Student: How does a binder grip a site where small residues and exposed backbone lie among positively charged side chains? The target is a DUF4325 domain-containing protein from Lactococcus.

Target sequence: MRIILNFDKTTSRLAGNPYGKEVYHSQVEDKYINYSEPLTVVFPDNIKKVASSFVQGFFTVLVSKIGYEGIEEKVTIEAGSPKIAEDILGRIR

Starting minibinder, 71 residues: NNKKITLKELVIIIVYILGKRYNLSKEQVKDVIEFVYDDVKNIDEDEITEETISYVISIVLEIIKIFKKNQ

The predicted pose of the binder on its target:
Amino acid sequence: MRIILNFDKTTSRLAGNPYGKEVYHSQVEDKYINYSEPLTVVFPDNIKKVASSFVQGFFTVLVSKIGYEGIEEKVTIEAGSPKIAEDILGRIR
Amino acid sequence: NNKKITLKELVIIIVYILGKRYNLSKEQVKDVIEFVYDDVKNIDEDEITEETISYVISIVLEIIKIFKKNQ
């Protein structure tokens, strides 16, 4: 399953644990219900930096469902560059 | 003095002072520090000058503005 996150086009930085939780709830939770399937989360090209607080909030529910090992196995991050994607992935824990 | 301030310490001090002035939460201060340090991490710590301090202040203020705009 591939989910492209939607943010205001003027937004370049994401931060805030409650905001991360809200984005997961509003854009992912109702769509990604079969956790045996892979998930690709796409951050649009206008997003240049994502704080650890946002990442941890975003993945809170999914960590509770499948654990960090499940996320490592099932989840792929795509972003405007490989560096941005690597930074996001490293901030999950 | 014989002690050098590190770039990370400089960022934390500036963000703490400005964060209190703008009523940032502890989580917001942490986020601002993370963004600022990522922007400035390539500056040579042996050459922290008045220009370095002014630059860090300007970045901190720009990032705080983002948090206030989104409230």

Tutor: All structures and outcomes here are computed, with no measured affinities behind them. On the binder's second helix, D31 and E34 hydrogen-bond to the target, F35 lies against its loops, and D39 pairs with its basic residues. F67, on the third helix, rests on target A15.

Student: Does binding go down with E34D and K41Y?

Tutor: Yes, it is predicted to drop. Binder E34 rests on target A51, hydrogen-bonds to the S52 side chain and backbone, and forms a salt bridge with R91. Aspartate may be too short for this, but the mutant has no reliable pose, and it also changes loop residue K41, near target K83. The start remains the incumbent, our running best.

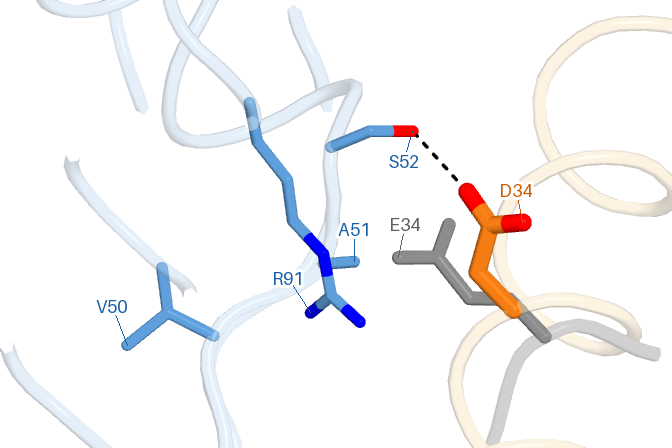
E34D, with the old side chain gray, the new one orange, and target A51, S52 and R91 blue. Only one of the repeated predictions is pictured each time, with dashes for its possible hydrogen bonds; the discussion ignores those that don't recur across predictions.

Student: Do D31H, E34L, F35Q and D38L improve or spoil binding?

Tutor: They spoil predicted binding, leaving the pose uncertain. The second helix loses three acids, along with the F35 ring that lies against target R13, A15, K49, V50 and A51. No single mutation can take the blame.

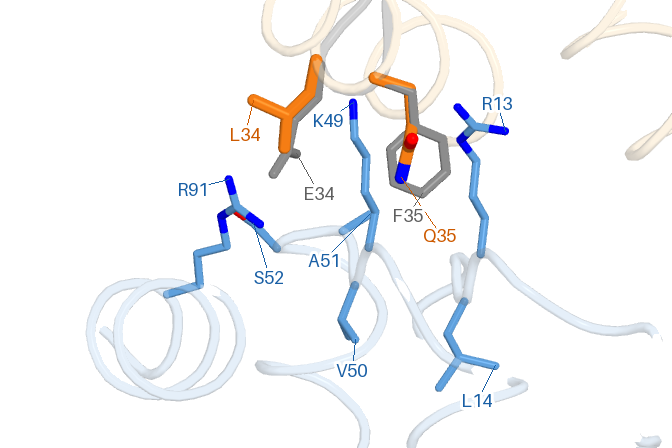
F35Q and E34L overlaid on the earlier pose, near target R13, K49, S52 and R91.

Student: Does D39L weaken or strengthen the association?

Tutor: It weakens it in the model, and no dependable pose emerges. Binder D39 forms salt bridges with target R13 and K49, and leucine presumably leaves those charges without a partner.

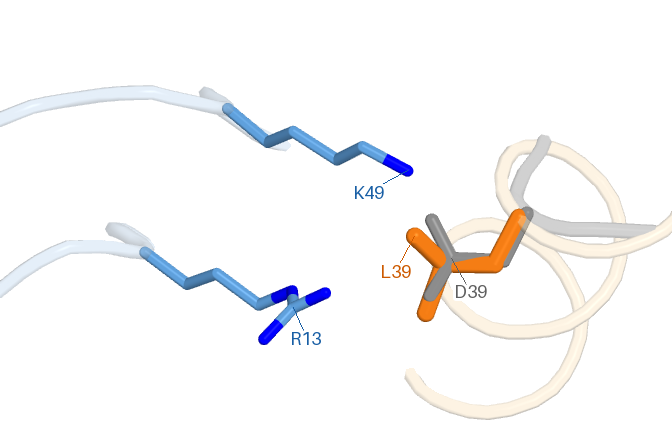
D39L overlaid on the earlier pose, beside target R13 and K49.

Student: What happens with E27I, D39S, I66T and F67I?

Tutor: Predicted binding gets weaker, with no clear placement. Binder E27 grazes target N17 and S53, I66 grazes R13, and F67 sits on A15. Losing the D39 charge is a plausible cause, though it isn't isolated here.

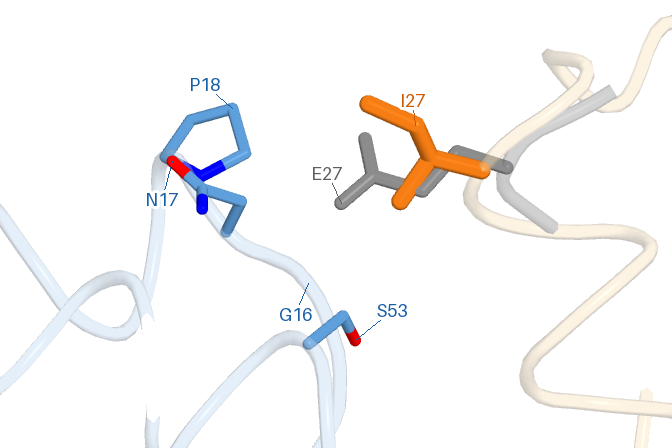
E27I near target N17, P18 and S53.

Student: Is K3L predicted to bind more strongly?

Tutor: No, it appears comparable, so it isn't kept. Neither side chain at this loop position holds a target contact, although elsewhere binder I63 settles against target R13.

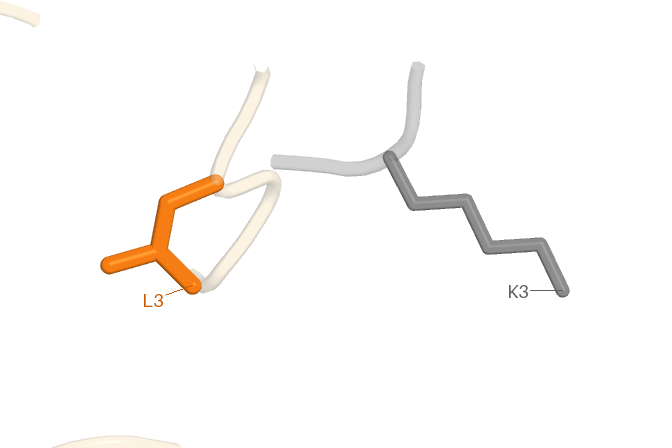
K3L, with the old binder overlaid on the new pose and no target residue close enough to draw.

Student: Does binding fall after D31L?

Tutor: Yes, computed binding falls and the pose becomes doubtful. Binder D31 touches target A15 and hydrogen-bonds to S53 and the G16 backbone. Leucine has a similar shape but cannot accept hydrogen bonds, which probably explains the loss.

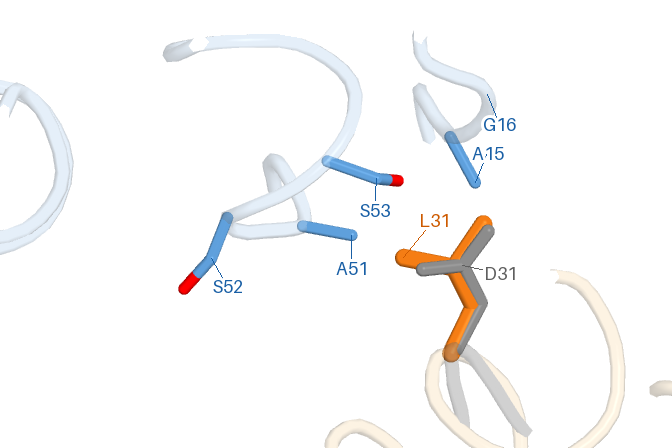
D31L overlaid on the earlier pose, beside target A15, G16 and S53.

Student: Do E34L, D38N, K41E and F67Y help or hurt?

Tutor: They are predicted to hurt. Leucine cannot reproduce the polar bonds from binder E34 to target S52 and R91. The other mutations lie near target K49, K83 and A15, and without a trustworthy pose their share is unclear.

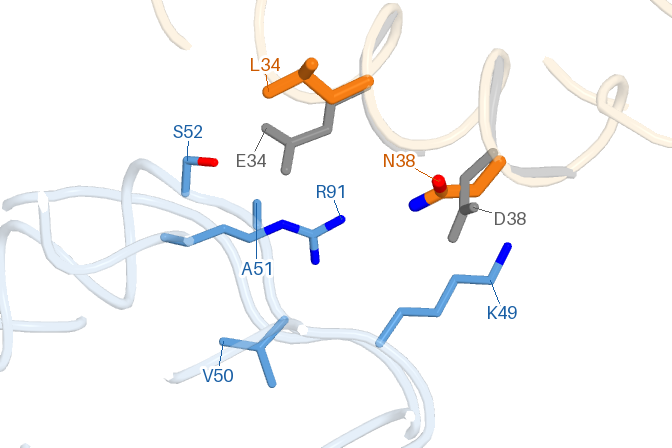
E34L and D38N overlaid on the earlier pose, near target K49, S52 and R91.

Student: Do K3L, D38M, I66T and N70Q weaken or strengthen the association?

Tutor: They strengthen it in the prediction, and this mutant becomes the incumbent. Where binder D38 only brushes target K49, M38 packs against it, plausibly suiting lysine's hydrocarbon stem. On the third helix, Q70 gains a hydrogen bond to the target R13 backbone, while T66 gives up a faint R13 contact. K3L does little alone, and the others cannot be separated.

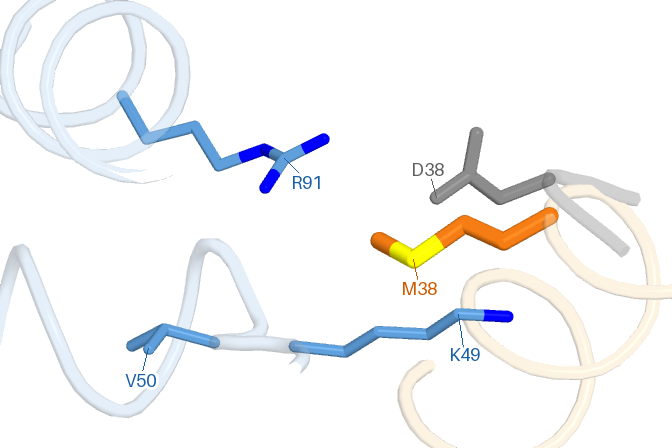
D38M near target K49, V50 and R91.

Student: What happens if we go with F35Y and I63L?

Tutor: Predicted binding gets far weaker, with no credible pose. Tyrosine's added hydroxyl may not fit among the target loop residues around binder F35. However, I63L also reshapes a side chain resting on target R13, so either could be responsible.

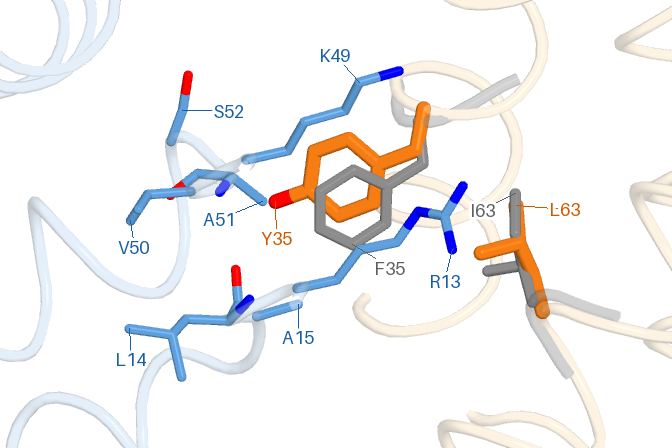
F35Y and I63L overlaid on the earlier pose, near target R13, A15, K49 and V50.

Student: Is D39Q expected to bind more strongly?

Tutor: No, it appears weaker, and its placement is unresolved. Glutamine can hydrogen-bond, but it lacks the charge that target R13 and K49 seem to favor.

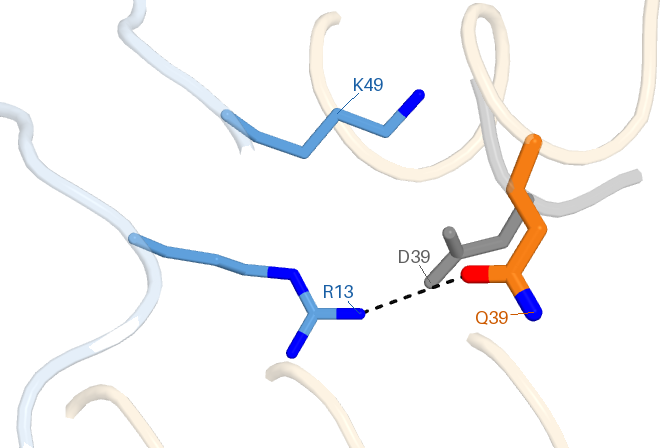
D39Q beside target R13 and K49.

Student: Does binding go down with E34D and M38H?

Tutor: Yes, the predicted drop is large. The shorter acid may struggle to reach target S52 and R91, and histidine may fit against K49 less well than flexible methionine. With the pose unsettled, both remain inferences.

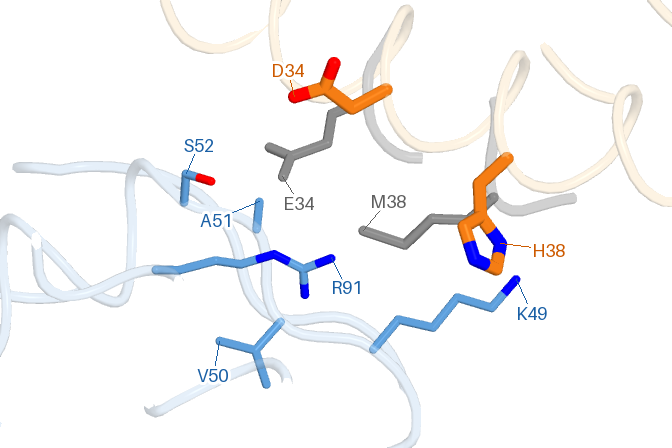
M38H and E34D overlaid on the earlier pose, near target K49, S52 and R91.

Student: Does F67L improve or spoil binding?

Tutor: It improves modelled binding and joins the incumbent. Leucine only skims target A15, where phenylalanine makes fuller contact, and binder K41 comes near the like-charged target K83. These contacts don't explain the gain.

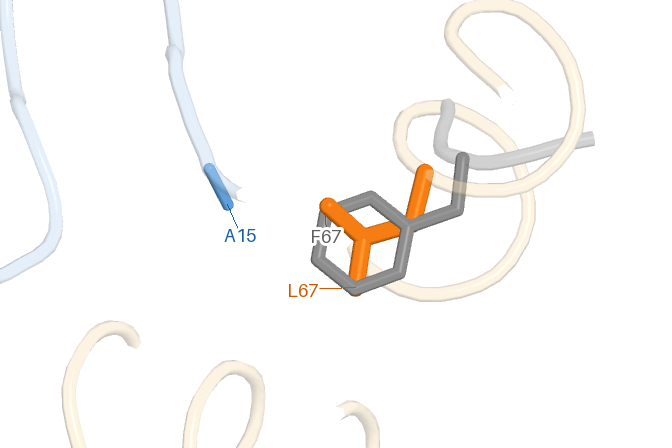
F67L beside target A15.

Student: Do E27A and L67I weaken or strengthen the association?

Tutor: They are predicted to strengthen it, and both are carried forward. Binder I67 restores packing on target A15, and Q71 gains a hydrogen bond to that residue's backbone. A27 sheds only glancing contacts with target N17, P18 and S53. A closer fit at A15 may help, but neither mutation is tested alone.

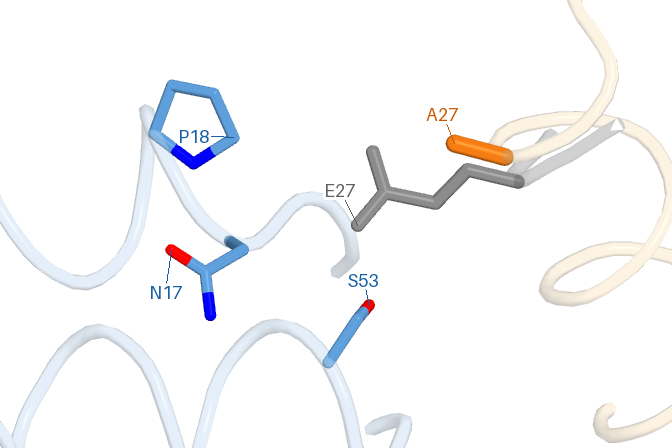
E27A near target N17, P18 and S53.

Student: What does K41W do to binding?

Tutor: Predicted binding is roughly unchanged, so the incumbent stays. Tryptophan removes a positive charge near target K83 and makes no lasting contact, suggesting that this repulsion costs little.

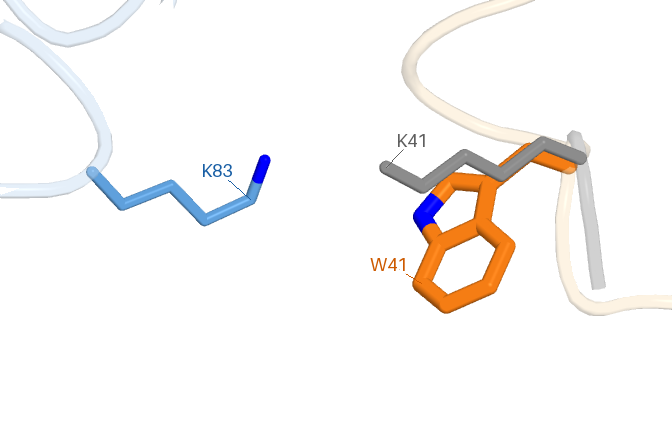
K41W with target K83.

Student: Is the mutant with M38L, K41E, E62R and I67L predicted to bind more strongly?

Tutor: No, it appears far weaker. Binder L38 still lies against target K49, but L67 loosens on A15, R62 loses a slight touch on R13, and E41 has no stable partner. Binder E34 and F35 also lose packing on target S52 and V50, respectively, so together the mutations may shift the second helix.

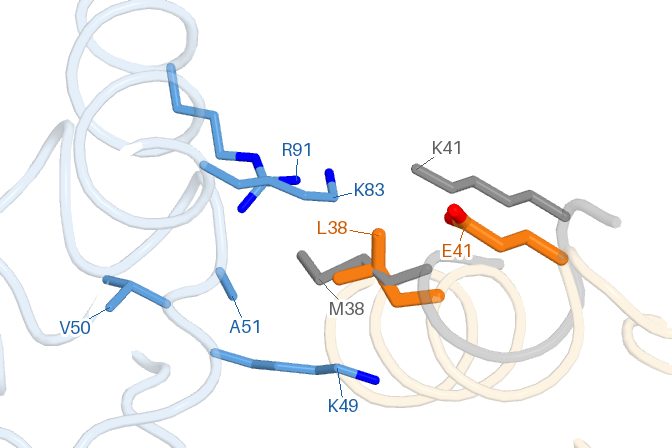
M38L and K41E with target K49, V50, K83 and R91.

Student: Does binding decline after V11I?

Tutor: No, predicted binding rises, making this the incumbent. Neither side chain at this first-helix position keeps contact with the target. The extra carbon might improve the binder's own packing, but the interface offers no explanation.

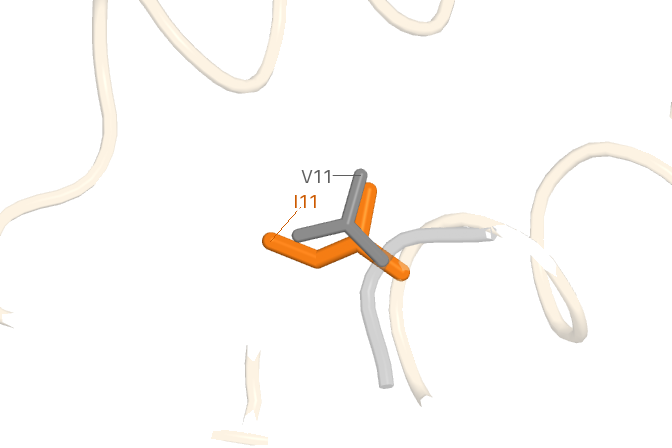
V11I, with no target residue close enough to draw.

Student: On this incumbent, does D39Q improve or spoil binding?

Tutor: It spoils predicted binding badly. Binder Q39 hydrogen-bonds to target R13, but the salt bridges to R13 and K49 are gone. A neutral amide seems a poor substitute for the charge.

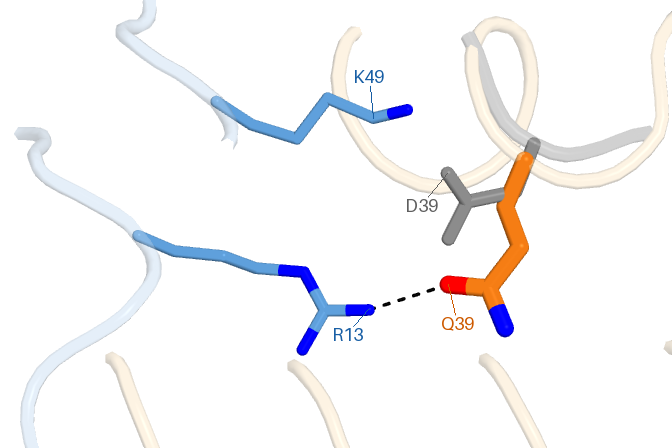
D39Q with target R13 and K49.

Student: Which design is best overall?

Tutor: The one carrying K3L, V11I, E27A, D38M, I66T, F67I and N70Q. It is predicted to bind far better than the start, with a confidently modelled interface.

Final sequence: NNLKITLKELIIIIVYILGKRYNLSKAQVKDVIEFVYMDVKNIDEDEITEETISYVISIVLEIIKTIKKQQ

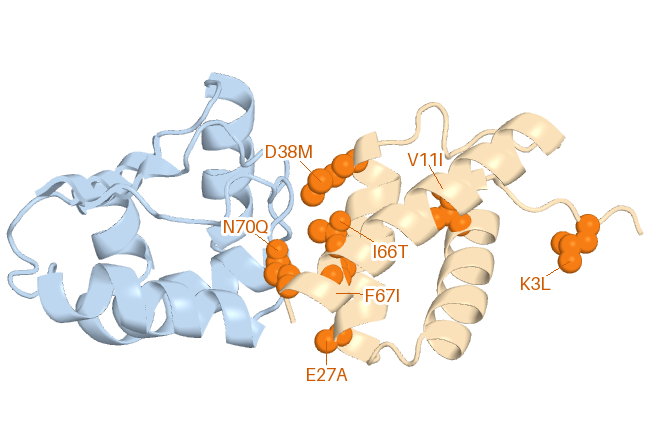
The final complex, with the target pale blue, the binder pale orange, and side chains that differ from the start as orange spheres.

Student: So what does this target want from a binder?

Tutor: The predictions favor a second helix with acids around a phenylalanine. Single mutations support aspartate at 31, for target G16 and S53, and at 39, for target R13 and K49. Combined mutations suggest keeping glutamate's reach at 34, for target S52 and R91, and a plain aromatic ring at 35.

Around that core, the favored designs put methionine at 38 against target K49, isoleucines at 63 and 67 against target R13 and A15, and glutamines at 70 and 71 against the target backbone, although their individual contributions are uncertain. Removing the charge at binder 41 offers little. Above all, the predictions argue against neutralizing D31 or D39 and, less conclusively, against shortening or neutralizing E34 or making F35 more polar.